Designing a minibinder for a Streptomyces alpha/beta hydrolase

We start with a 66-residue minibinder set against an alpha/beta hydrolase from an unclassified Streptomyces. Every structure and outcome here comes from computational prediction, judged at the binding interface, and none is measured.

The target, possibly one domain of the protein: MAGHSYGGEVISQAAAGNSNVKALVYINALMPDVGESSNSLSAKFPAPPLTKAFNQVPFRNGDGTSGTDLYVQTDKLRQVFAQDLPVAQTDLLGATQRPIALSAFADKLTAAAWHDKPVYVLVGKQDRSIDPDLERYEAKRAKARKTVEINSSHVSLISHPQAVKDLILNAAEDYVWKR

The starting binder: MIIIRPSGATLEEFAARARAWVDELPPDEDHIILVSGNGRIDPFRIVDGVVRFVRSDPDDYFVIEP

Modelled complex:
Amino acid sequence: MAGHSYGGEVISQAAAGNSNVKALVYINALMPDVGESSNSLSAKFPAPPLTKAFNQVPFRNGDGTSGTDLYVQTDKLRQVFAQDLPVAQTDLLGATQRPIALSAFADKLTAAAWHDKPVYVLVGKQDRSIDPDLERYEAKRAKARKTVEINSSHVSLISHPQAVKDLILNAAEDYVWKR
Amino acid sequence: MIIIRPSGATLEEFAARARAWVDELPPDEDHIILVSGNGRIDPFRIVDGVVRFVRSDPDDYFVIEP
């Protein structure tokens, strides 16, 4: 499984206890431990520029419950999320962005698959959405088998697709070789 | 304005969807399940060293076949 940004927290929870998941790849990602949330993990490091660039939008679920969605401010999206992409592409990302619920960043892991599975990490050295030192800390704590650092924004999967692909294939090759 | 949406906003809801992809995919094939920061899930196959999209989750995203 591979996770980008908050997707790193998702795969850490989802892959726990599943023998069919052979490796974890973290790409500009959050990697909390059991009992940590994205918020509590991120609080150990300087707040990145993204934290000042959200619009909060209330929503209501079909069951009548409510919450708050976070959208990146479209006039700030390039500078805090994707500064290594062309302006035309970042305008499209802003126009087509999907929100994330504010409450998702407070959810705590109950299991952390990175304790028991091979970990591979890509660090974006110019990441303005997650502090690069947080990404380095996660890689070190998880004892990543490989850590790759590149000159990318938060969206290395778009701006540097070959480096992301190479790391994913490296994780897959290590599994196949060890069969 | 209040926007009403389907469920899928919690860590466990995102995790459950990601687990469903792992359980659905053939275990004898090498697959990549990419989870994006907004909880979007993209399954891929590795075929002869080529990464290909498998399919979209019908609720939240699409897959472009190469």

The binder's second strand pairs with the target's first, with backbone hydrogen bonds running from binder V33's starting residue, I33, and from V35 and G37 to target A2 and H4. The binder's helix lies along the target helix spanning Y6 to A14. Its first strand meets target F59 and R60, and binder R5 forms a salt bridge with target D69.

Our first design makes the changes L11G and V35E, and it ranks far lower than the start. No reliable bound arrangement emerges. Binder L11, in the helix, had nestled among target E9, V10, Q13, D107 and L109, while binder V35 rested against target G7, V10 and I11. Glycine removes a large hydrophobic side chain, and glutamate brings charge to a nonpolar patch. Either could be responsible, and we keep neither.

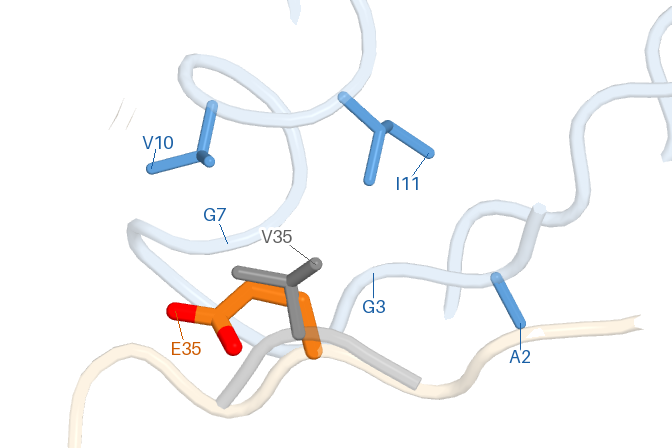
V35E beside target A2, G3, G7, V10 and I11, with the old side chain gray, the new one orange and target residues blue. The close-ups each come from a single predicted structure, whose polar contacts are dashed; the text goes by what most predictions agree on, which may be fewer bonds.

Next come F14H and F62S, which together are predicted to be beneficial. In the binder's helix, F14 lay against target Y6 and V10. Histidine preserves those contacts and adds a hydrogen bond to Y6, so a ring with polar atoms plausibly suits the tyrosine. Binder position 62, in the last strand, has no stable target contact either way. The credit belongs to the pair, and this becomes the best design so far.

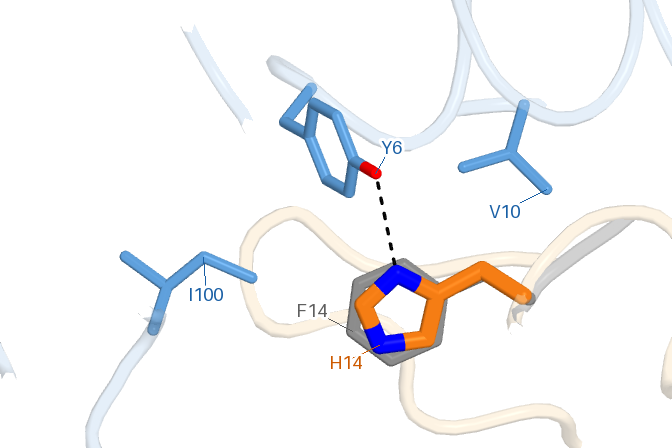
F14H with target Y6, V10 and I100.

Adding I32V and P66R gives a design that ranks higher. On the binder's second strand, the smaller valine meets target I168 just as isoleucine did. At the binder's end, neither proline nor arginine holds a steady contact at this stage. The contacts don't explain the gain, but both changes go forward.

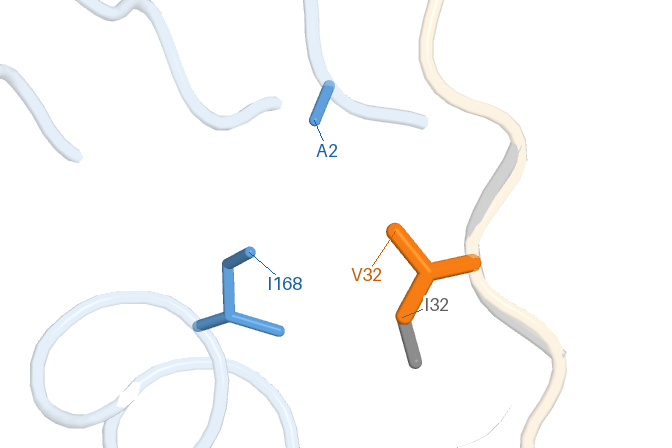
I32V with target A2 and I168.

With G8I and V35T, the design ranks lower than the best so far. The new isoleucine, in a binder loop, only grazes target A101. Threonine at binder position 35 keeps the strand pairing but loses contact with target I11, and binder H14 loses its hydrogen bond to target Y6. Threonine has valine's shape with a hydroxyl replacing a methyl, which may suit this nonpolar patch less well, though the loop change could also contribute.

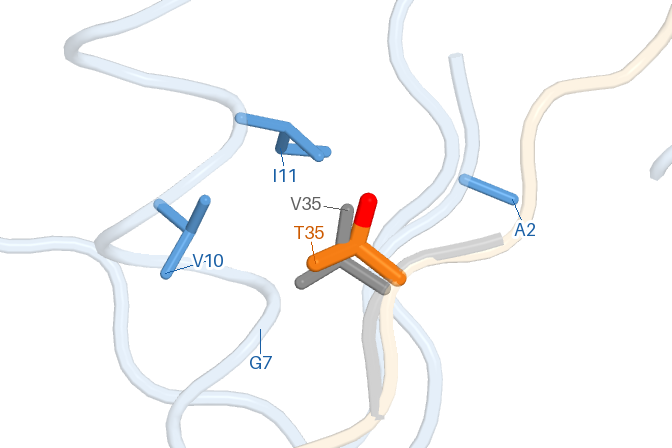
V35T with target A2, G7, V10 and I11.

The pair G8T and I41L is predicted to be strongly deleterious. Binder T8 merely brushes target F59, N61 and A101, and position 41, in the binder's third strand, stays without a lasting contact. Elsewhere, binder I33 loses target M1, and binder I46 loses target K165 and I168. Both replacements of G8 branch close to the backbone, so the loop may need glycine's freedom to bend, but neither is tested alone.

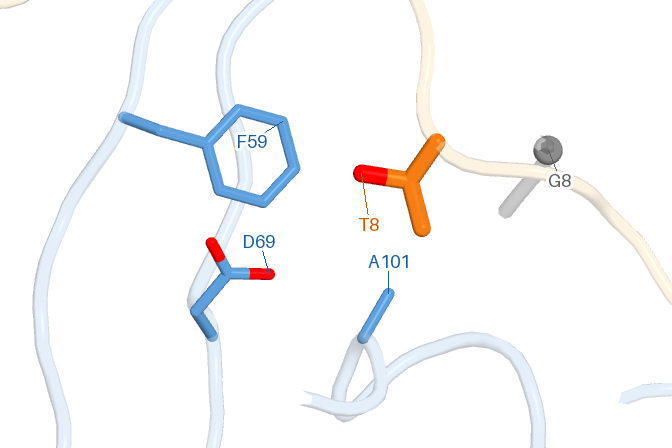
G8T with target F59, D69 and A101.

Now take V35F with F44V, which ranks far lower. The prediction cannot settle on a placement for the binder. Phenylalanine is hydrophobic, but its ring may be too large for the space valine fills against target G7, V10 and I11. Binder F44, in the third strand, had only skimmed target I168, though shrinking it could disturb the binder's own fold.

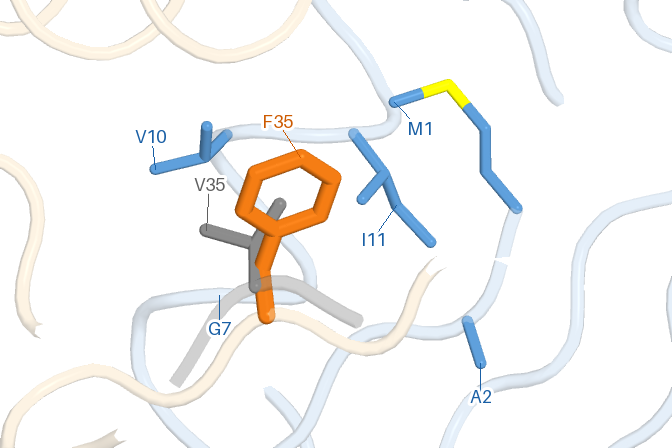
V35F with target M1, A2, G7, V10 and I11.

The next design combines S7K, P27K and I64V, and it ranks higher. Binder I64, in the last strand, had hardly reached target F59. Valine there sits against F59, R60 and N61, and neighboring binder E65 gains a backbone hydrogen bond with target R60. Perhaps the shorter side chain lets the strands draw together. Of the loop changes, binder K27 makes fuller contact with target N20 than proline did, while K7, like the serine before it, makes no steady contact. We cannot divide the credit, and all three enter the best design so far.

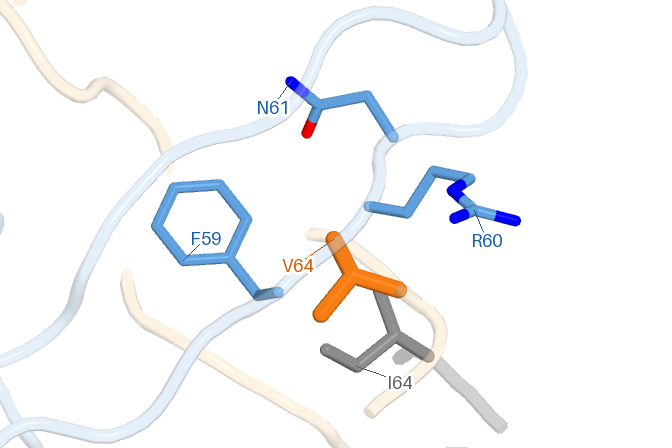
I64V with target F59, R60 and N61.

Changing P6I, A9H and G49F together is predicted to be deleterious. Binder P6, in the first strand, had rested against target R98, and isoleucine gives that up. Binder A9, in the loop before the helix, had used its backbone to hydrogen bond with target S103 and A104. Histidine instead touches target F59 and bonds to N61, while binder F49, in another loop, meets target K165 and I168. The binder shifts, and its helix loses contacts with target Q13 and A14. The new contacts apparently do not repay the lost ones.

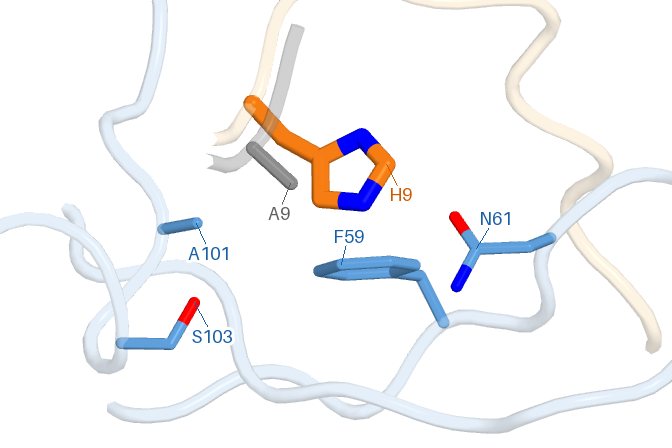
A9H with target F59, N61, A101 and S103.

H14K, on its own, ranks lower. Lysine still lies against target Y6 and V10, but the hydrogen bond to Y6 disappears, as do the bonds from binder A9 to target S103 and A104 and from binder N38 to target R98. This suggests that polarity alone is not enough, and that histidine's compact ring places its polar atoms better than a flexible, charged chain.

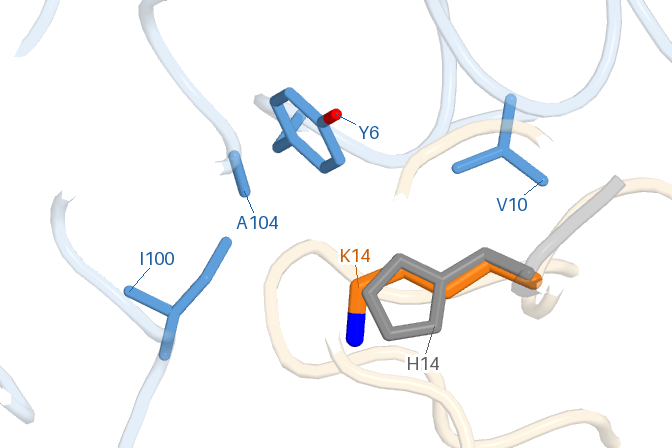
H14K with target Y6, V10, I100 and A104.

A design with R5L, A15W and R19T ranks far lower. It yields no dependable model of the complex. Leucine cannot make binder R5's salt bridge to target D69. In the binder's helix, tryptophan demands far more room than A15 occupied against target Q13 and A14, and threonine lacks the reach of R19, which touched A14. Any of these could account for the drop.

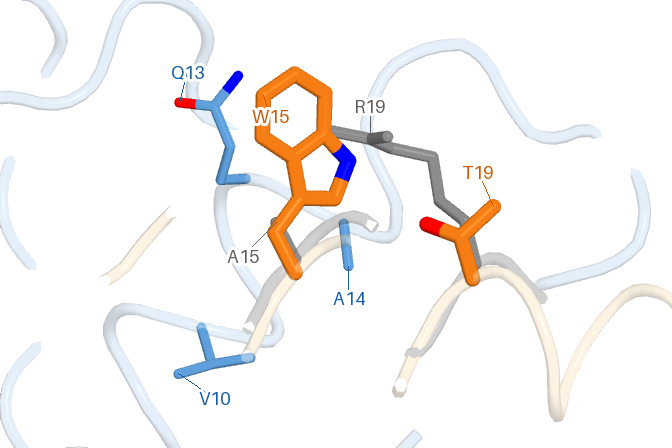
A15W and R19T with target V10, Q13 and A14.

The loop changes E29S and N38L are predicted to be strongly deleterious. Binder position 29 has no consistent target contact before or after. Binder N38, however, had hydrogen bonded to the backbone of target R98 and lain against R98 and I100. Leucine is similar in size but lacks the amide, and it only skims target R98, P99 and I100. The lost bond is the likelier cause, although binder K27 also loses target N20.

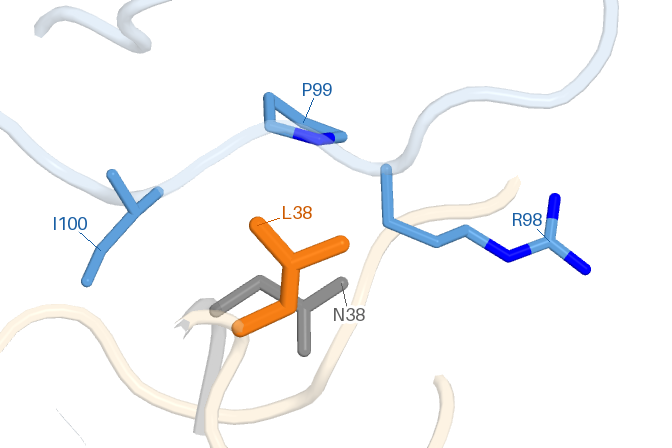
N38L with target R98, P99 and I100.

The single change A9I ranks far lower. The binder loop loses its backbone hydrogen bonds to target S103 and A104, leaving only a glancing contact with A101. Binder H14 also parts from target Y6, and binder N38 loses its bond to R98. So a side chain can matter even where the backbone does the bonding, probably because extra bulk keeps the loop from approaching closely.

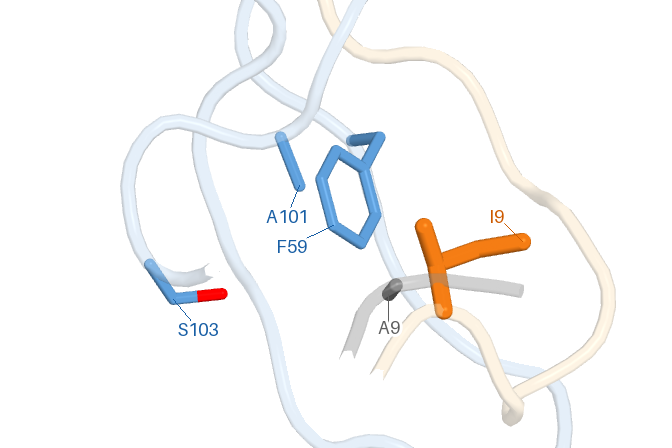
A9I with target F59, A101 and S103.

Combining I3T, A9L and A15S also ranks far lower. In the binder's first strand, T3 trades a faint contact with target Y71 for one with R98, and in the helix, S15 keeps alanine's contacts with target Q13 and A14. Binder L9 loses the bonds to target S103 and A104, and H14 again parts from target Y6. This design isolates nothing, but histidine, isoleucine and leucine at position 9 all lose the same bonds, which points to size.

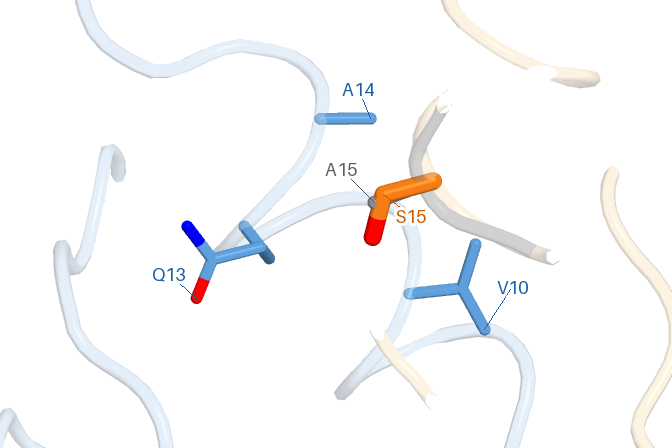
A15S with target V10, Q13 and A14.

G49L alone is predicted to be strongly deleterious. This binder loop glycine had lightly touched target K165 and L169. Leucine makes firmer contact with L169, but the whole binder moves. Its first strand gains backbone bonds to target R60, while P6 loses target R98 and A9 loses S103 and A104. The design carrying phenylalanine here shifted too, so bulk at this position may push the binder out of place.

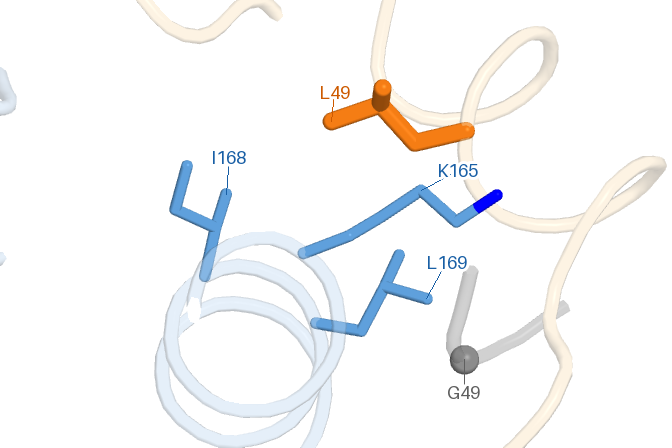
G49L with target K165, I168 and L169, the old binder laid onto the new pose.

With I33V, the design ranks higher, and we keep the change. Valine preserves the binder strand's backbone bond with target A2 and adds a contact with M1. In the binder's helix, V22 now meets target N20, and D23 hydrogen bonds to target N18 and N20. Removing a methyl group may let that end of the helix settle closer.

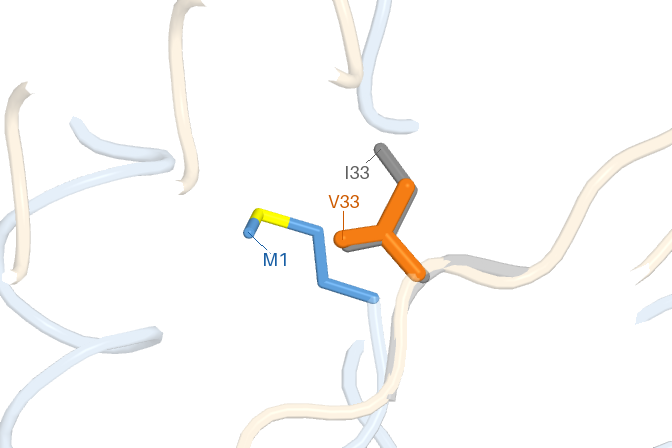
I33V with target M1.

That design is the best overall. It carries S7K, F14H, P27K, I32V, I33V, F62S, I64V and P66R, ranks far higher than the start, and has a confidently predicted interface.

Its sequence: MIIIRPKGATLEEHAARARAWVDELPKDEDHVVLVSGNGRIDPFRIVDGVVRFVRSDPDDYSVVER

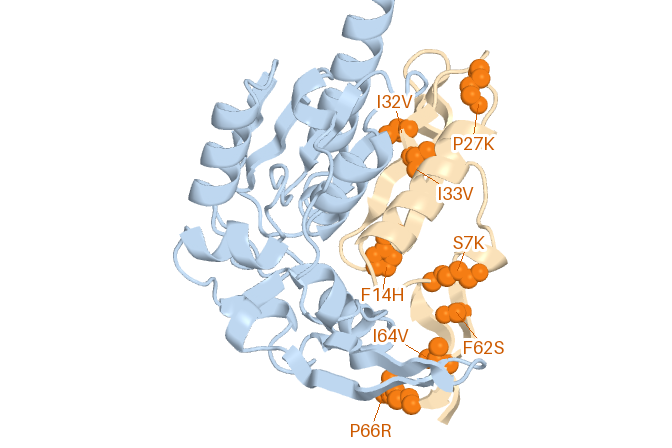
The final complex, with the target pale blue, the binder pale orange and side chains that differ from the start as orange spheres.

So what does this target want? The predictions favor a binder strand paired with target A2 and H4, with valine at binder positions 33 and 35. Designs with a charged, polar or aromatic residue at 35 all rank lower, though each carries another change. Against the target's Y6 to A14 helix, the favored arrangement has hydrophobic L11, a hydrogen-bonding histidine at 14 and small A15. It also keeps binder R5's charge opposite target D69, binder N38's amide at the backbone of target R98, and a compact V64 beside target F59, where binder E65 pairs with target R60.

Above all, the predictions favor keeping binder A9 and G49 small, and more tentatively G8. Avoid adding bulk in these loops, where a new local contact can come at the cost of hydrogen bonds across the interface.